Side-chain requirements for a minibinder against an Actinoplanes helix-turn-helix protein

The starting design is a 94-residue helical minibinder that rests its second and third helices against a helix-turn-helix protein from Actinoplanes. All structures and binding effects described here are computed rather than measured, and may be mistaken.

Target sequence: MITQRPAYDYAALGVAISKARRAAELTVEALGERSGVSRRHLIDIEQGNKKVSAGLLYAIAAGLGIDGGDLFREGYPDSARDS

Starting design: SDAAREVLRRFLTEKGYPPAAVDELVEEYGFMVEDVLDVLTNPGASEGIRRIAREGLRFEFQLALEDAGYPSDASAEAARELAAYVEEVARELQ

Predicted complex (target, then binder):
């Protein structure tokens, strides 16, 4: 996570969250109700404008009904992780 | 927010961290506390969601302290204590 890896890509994470939310046919408000994260905060996250802690990332994944590790990997720089 | 940064600053200061270290940790990692406080003060957040957020803070803050050079056992203890403290603060803000 921290030492020898490139910086975590919060913009890629935001894109992944937006894509998953739309695939689940959820509004930002609905995801907010499910995840405990405010609508405004989610907008900022989806736009790549804020860092996202692990606590929030896993809460959002729970709200989306997807695996938190899979979501985390969307912002993780590529090394040999591809599907 | 300023409130989340103050929570972290107070916690680290009371744990005895030097002022320069407190300044750096708050600047680098205050967002972790802010994120979790937002979830824990949201009355719509389920107990499962609250648990997920608190455990995420504990896990990530331990790694942050280890990255900053602190011993793993002390870092794990401090992270557990911070998570508990943040949850108590959230309850008081309700």
């Amino acid at each position: 996570m921290i030492t020898q890896r490139p910086a975590y890509d919060y913009a890629a994470l935001g894109v992944a969250i937006s894509k998953a939310r739309r695939a689940a046919e959820l509004t930002v408000e609905a995801l907010g109700e499910r995840s405990g994260v405010s609508r405004r905060h989610l907008i900022d996250i989806e736009q790549g404008n804020k860092k996202v802690s692990a606590g929030l990332l896993y809460a959002i994944a729970a709200g989306l009904g997807i695996d938190g590790g899979d979501l985390f990997r969307e912002g993780y720089p590529d090394s040999a992780r591809d599907s | 927010s300023d409130a989340a940064r103050e929570v972290l600053r107070r916690f680290l200061t009371e744990k005895g961290y030097p002022p320069a270290a407190v300044d750096e940790l708050v600047e680098e990692y205050g967002f972790m506390v802010e994120d979790v406080l937002d979830v824990l003060t949201n009355p719509g957040a389920s107990e499962g969601i609250r648990r997920i957020a608190r455990e995420g803070l504990r896990f990530e803050f331990q790694l942050a302290l280890e990255d900053a050079g602190y011993p793993s056992d002390a870092s794990a203890e401090a992270a557990r204590e911070l998570a508990a403290y943040v949850e108590e603060v959230a309850r008081e803000l309700q």

Binder residues F31, M32, D35 and E60 gather around the target's loop residue S53. Nearby, binder D38 and N42 hydrogen-bond to target H41 and G36, while binder I49 and I52 lie against the target helix carrying A59. Each step mutates the parent sequence, meaning the best design so far, and mutated positions always belong to the binder.

The first step combines D35M and L63D. D35, in helix 2, hydrogen-bonds to the backbone and side chain of target S53 and packs against L56, whereas L63, in helix 3, has no lasting contact. With these mutations, the binder is expected to bind much less tightly, and no reliable pose emerges. Methionine probably cannot replace the aspartate's hydrogen bonds, although a new charge at 63 could also disturb the fold.

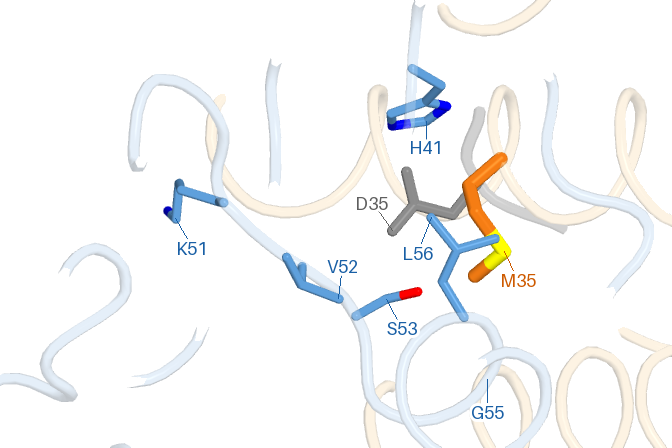
D35M overlaid on the parent pose near target S53 and L56, with the old side chain gray, the new one orange and target residues blue. These views use one predicted model apiece and draw its polar contacts as dashes; the description keeps to bonds found in a majority of the models.

Next come E60L and L63K, both in helix 3. E60 rests on target S53 and A54 and hydrogen-bonds to the A54 backbone. Predicted binding trails far behind that of the parent sequence, and the binder's placement is uncertain. Leucine has no acceptor for a backbone NH, which may explain the loss.

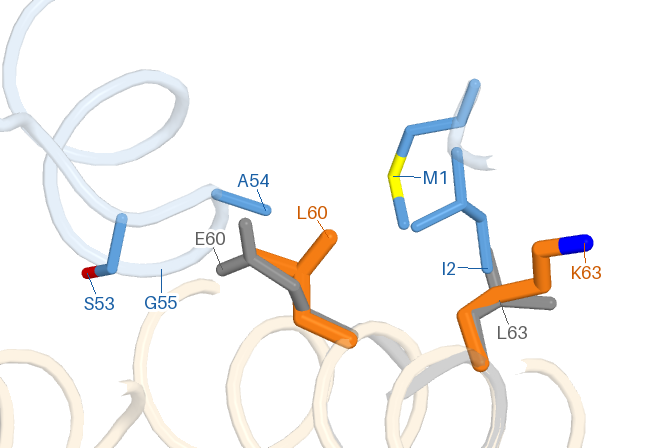
E60L and L63K overlaid on the parent pose, with target S53, A54 and G55.

E34M and G56Y alter peripheral positions, E34 grazing target K50 and G56 grazing target A54 and G55. Modelled binding drops sharply, leaving no dependable complex. A glycine this close to the target may leave too little room for a ring.

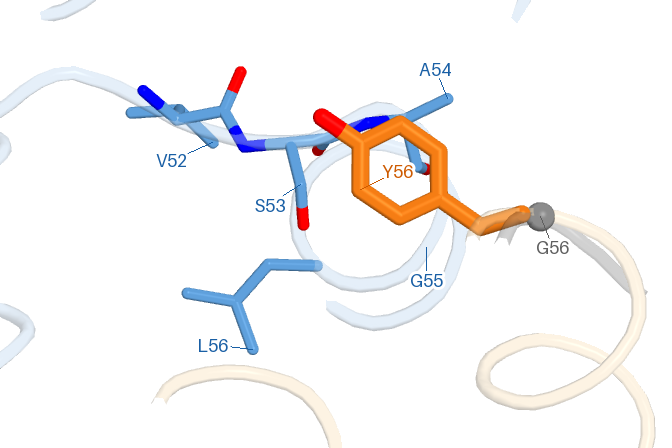
G56Y overlaid on the parent pose, with target A54 and G55.

G56Y is then combined with F31Q, D38S and L63F. In helix 2, F31 lies across target K51, V52 and S53, and D38 hydrogen-bonds to target H41. The set seems to hurt predicted binding badly, and the pose is unresolved. Lost aromatic packing, a shorter reach toward H41 and crowding at 56 are all plausible causes.

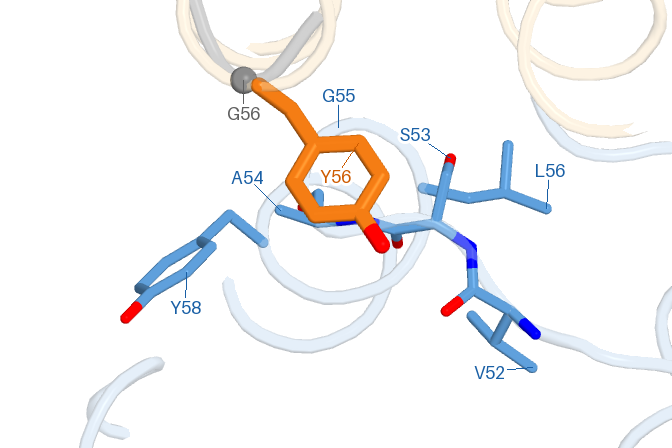
G56Y overlaid on the parent pose, with target A54, G55 and Y58.

The following step makes E28D, D35E, A45E and D67N. D35 bonds to target S53, while E28, A45 and D67 only brush target K51, G36 and T3, respectively. This binder is expected to bind far more weakly and finds no clear position. Glutamate keeps the charge at 35, so its extra length may matter, unless the other mutations are responsible.

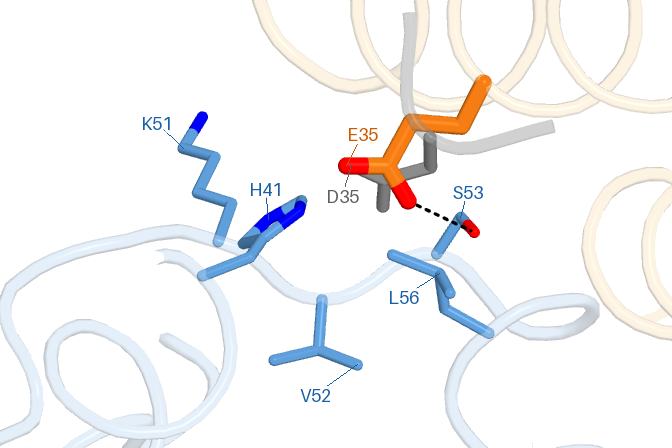
D35E, with target S53 and L56.

M32H, I49M, A53H and L63I follow. M32 touches target S53, I49 sits against target S35 and A59, and binder A53 skims target G55. Computed binding falls well short of that of the parent sequence, with no trustworthy pose. The histidines may fit poorly where nonpolar side chains meet the target closely.

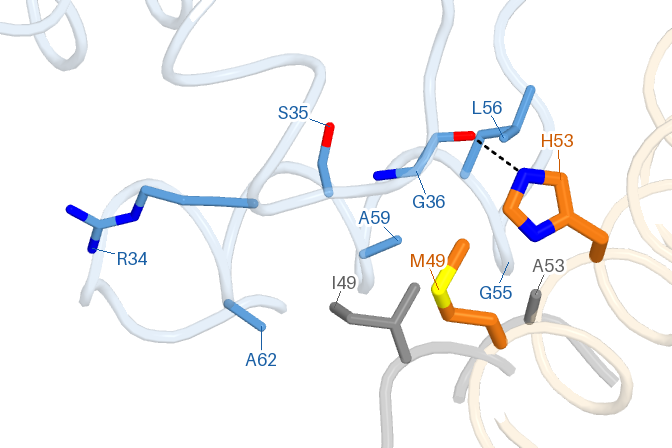
I49M and A53H, with target S35, G55 and A59.

F31H, D35V, E60M and L63F together replace three residues that press on target S53, along with the noncontacting L63. Predicted binding goes down steeply, and the model cannot place the binder with confidence. Removing the hydrogen-bonding carboxylates at both 35 and 60 is a likely reason.

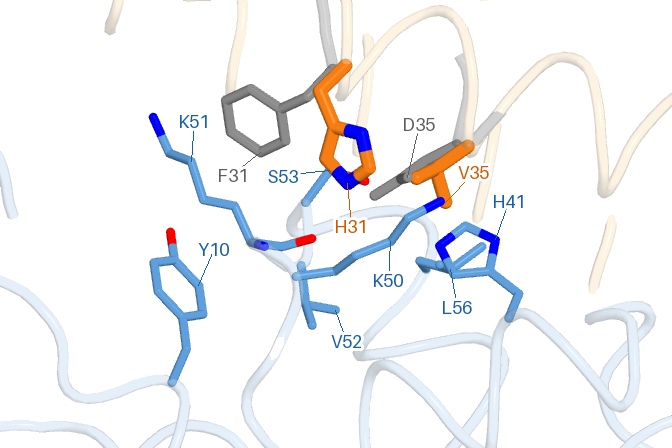
D35V and F31H overlaid on the parent pose, with target K51, V52 and S53.

I49F and G56L both lie in helix 3, where I49 meets target S35 and A59 and G56 skirts target A54 and G55. The pair seems very damaging to modelled binding, and no settled pose results. The target residues here are small, so the helices probably approach too closely for added bulk.

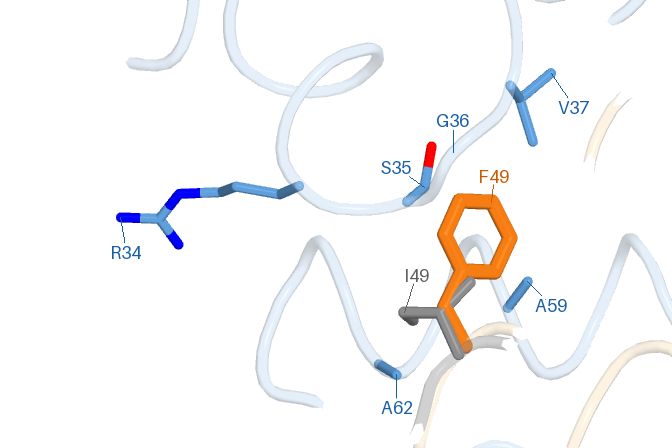
I49F overlaid on the parent pose, with target S35 and A59.

The next variant carries D35S, E60I, A64V and D67E. D35 and E60 hydrogen-bond to target S53 and A54, A64 makes no regular contact, and D67 grazes target T3. The binder is expected to bind much less tightly, and its position is again unclear. Serine is polar but may be too short to substitute at 35, and isoleucine offers no acceptor at 60.

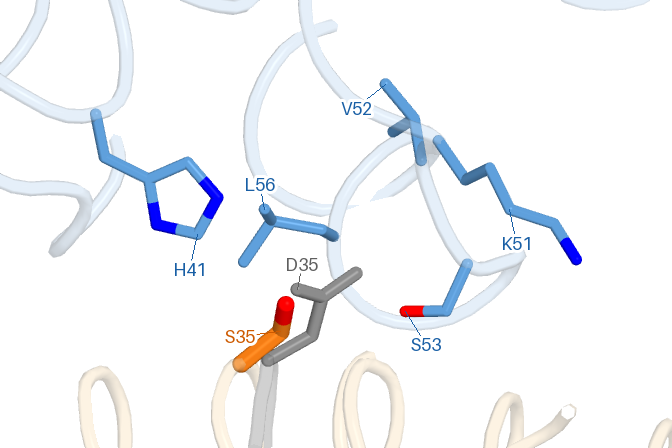
D35S overlaid on the parent pose, with target S53 and L56.

M32K, D35N, D38N and I52R change the contacts of M32 and D35 with target S53, of D38 with target H41, and of I52 with target Y58 and A59. Predicted binding lags far behind that of the parent sequence, without a credible pose. The mutations all shift the charge in the positive direction, which may be unfavorable near the target's K50 and K51.

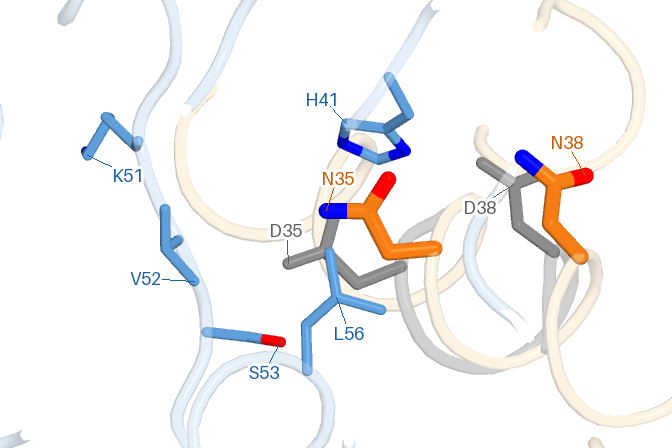
D35N and D38N overlaid on the parent pose, with target H41 and S53.

F31Y and D38H alter helix 2, where F31 covers target K51 through S53 and D38 bonds to target H41. Modelled binding goes up greatly, and this variant becomes the parent sequence. Y31 still rests on K51 and S53. H38 packs against target V37, S38 and H41 and hydrogen-bonds to the S38 backbone, while binder D35 gains a salt bridge to target K50. The imidazole plausibly offers both surface and polarity, but the two mutations' contributions cannot be separated.

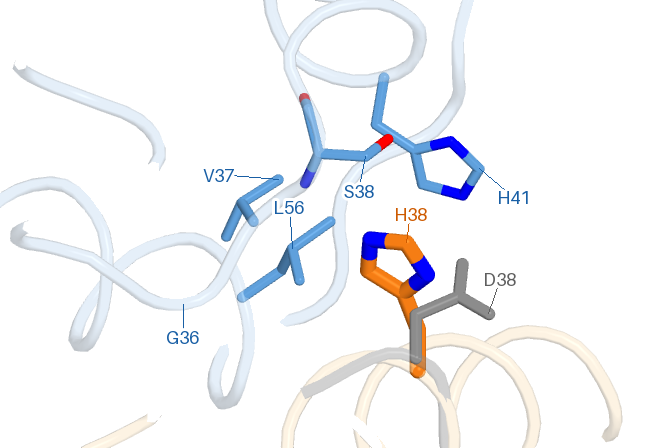
D38H, with target V37, S38 and H41.

D35V and G56F are then applied. D35 now engages target K50 as well as S53 and L56, and G56 remains at the edge of target A54 and G55. The pair seems to hurt predicted binding severely, leaving the pose undetermined. Valine can form neither a salt bridge nor side-chain hydrogen bonds, and phenylalanine may crowd the interface.

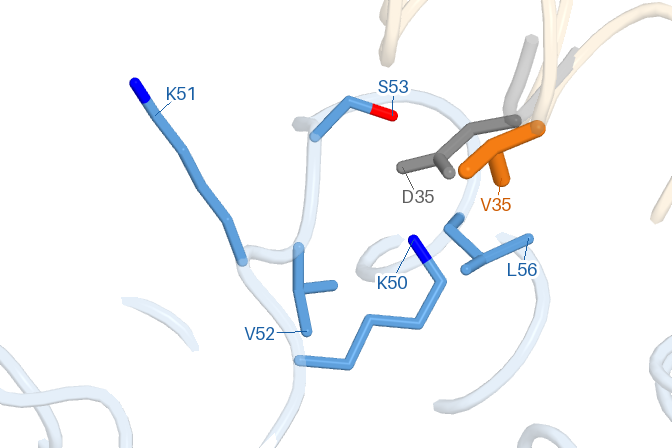
D35V overlaid on the parent pose, with target K50 and S53.

The next step brings E28R, A45E, I52K and L57W. I52 leans on target Y58, while E28, A45 and L57 lightly touch target K51, G36 and G55. With these mutations, the binder is expected to bind far less tightly and has no reliable placement. Arginine may repel K51, and lysine may be a poor replacement for the nonpolar contact with Y58.

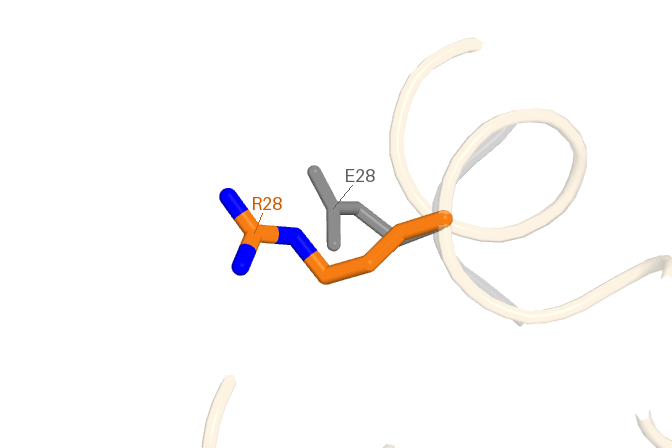
E28R overlaid on the parent pose, with no target residue close enough to be drawn.

E28A and Y31H both lie near target K51, which E28 brushes and Y31 covers along with S53. Computed binding is far below that of the parent sequence, and the complex is poorly defined. The smaller ring, the lost negative charge or both could be responsible.

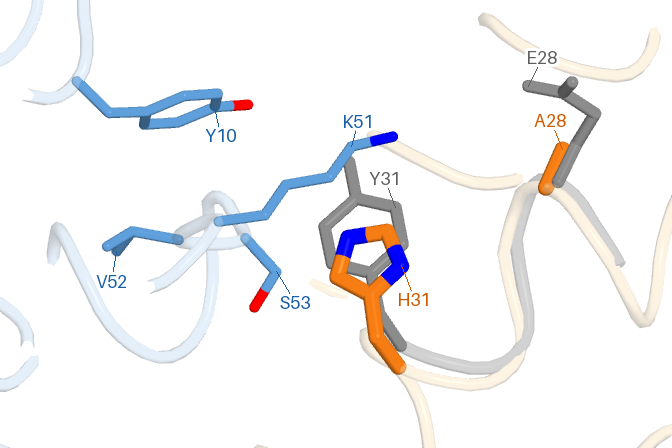
Y31H and E28A overlaid on the parent pose, with target K51 and S53.

E28K and Y31F change the same two neighbors of target K51. Predicted binding goes down markedly, although a pose is retained. K28 still grazes K51 and F31 lies on target K51, V52 and S53, so the contacts do not explain the loss. Repulsion between the lysines and removal of the tyrosine hydroxyl are both candidates.

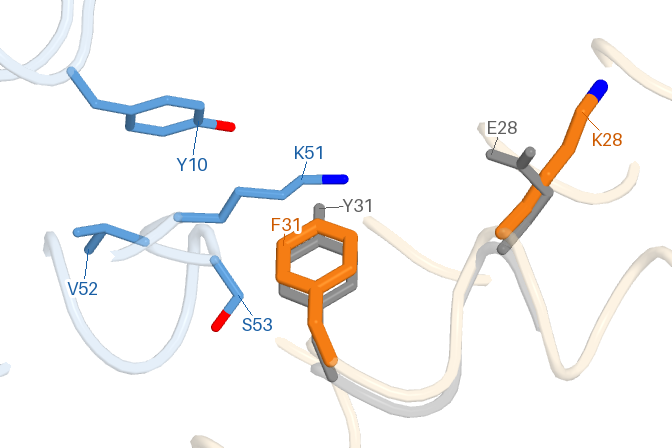
Y31F and E28K, with target K51, V52 and S53.

E34D in helix 2, E55N and F59A in helix 3, and E88A in helix 4 replace residues with no persistent target contact. The set seems to help predicted binding, and all four mutations pass into the parent sequence. The new residues make no steady contact either, so any effect is presumably indirect, perhaps through helix packing or overall charge.

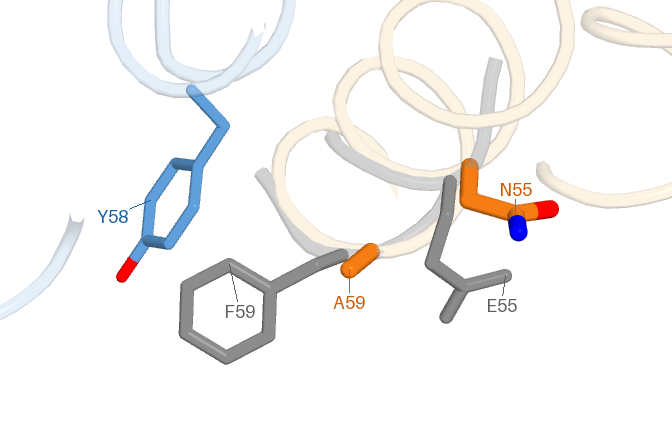
F59A and E55N, with target Y58.

I49M and A53Y come next, with I49 set against target S35 and A59 and binder A53 just reaching target G55. The binder is expected to bind much more weakly, and no convincing pose is found. As with histidine earlier, a ring at 53 may be too large, though both variants also carry I49M.

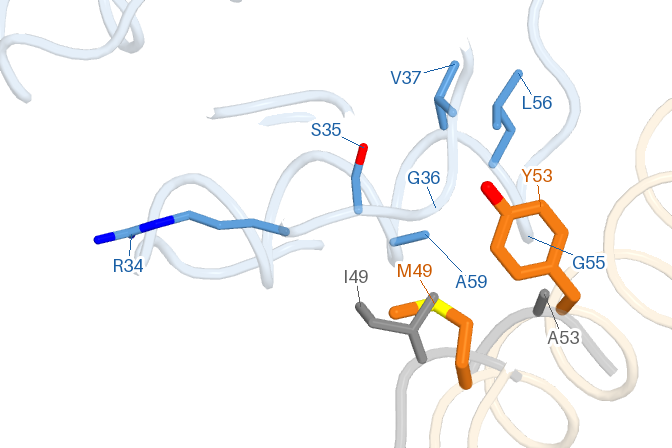
A53Y and I49M overlaid on the parent pose, with target S35, G55 and A59.

H38Y is paired with N55E, which restores glutamate at a noncontacting position. H38 lies on target V37, S38 and H41 and now bonds to both the backbone and side chain of S38. Predicted binding trails that of the parent sequence by a wide margin, with the pose in doubt. Tyrosine is larger and probably cannot reproduce the imidazole's hydrogen-bond geometry, although the reversion may contribute.

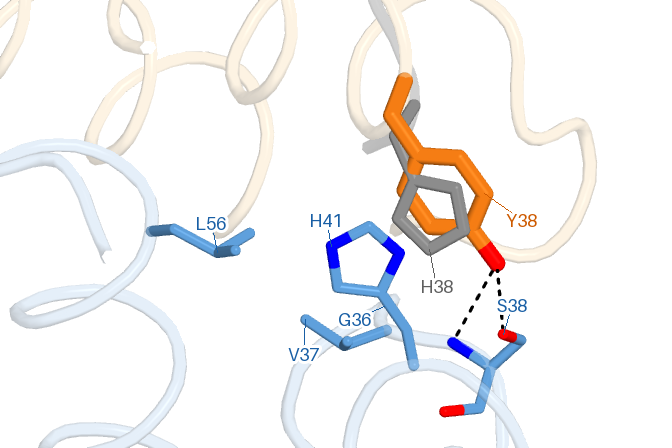
H38Y overlaid on the parent pose, with target V37, S38 and H41.

The best design overall carries F31Y, E34D, D38H, E55N, F59A and E88A. It is predicted to bind far better than the starting design, through a confidently modelled interface.

Final design: SDAAREVLRRFLTEKGYPPAAVDELVEEYGYMVDDVLHVLTNPGASEGIRRIARNGLRAEFQLALEDAGYPSDASAEAARELAAYVEAVARELQ

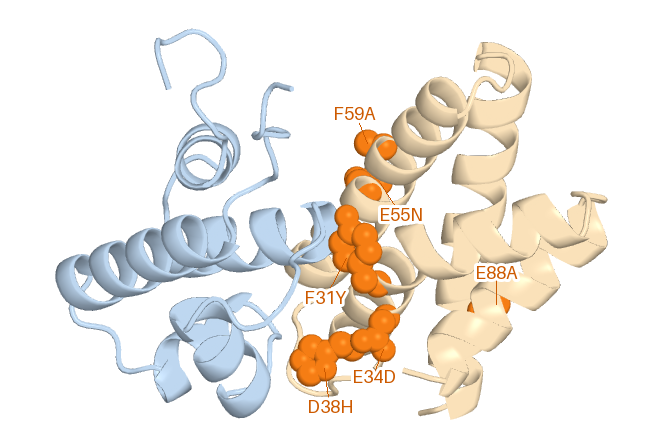
The final complex, with the target pale blue, the binder pale orange and side chains that differ from the start as orange spheres.

Since no mutation is tested alone, the preferences at individual positions remain inferences. The predictions favor a binder that surrounds the target's K50 to A54 segment, with aspartate at 35 for K50 and S53, glutamate at 60 for the A54 backbone, and tyrosine at 31 and methionine at 32 for packing. At the neighboring patch they favor histidine at 38 against target V37, S38 and H41, alongside N42, which bonds to target G36 and is never varied. Helix 3 appears to need isoleucines at 49 and 52, against target A59 and Y58, and very small residues at 53 and 56, opposite target G55. The predictions argue against replacing the carboxylates at 35 and 60, adding bulk to this face of helix 3, or placing positive charge near the target's lysines.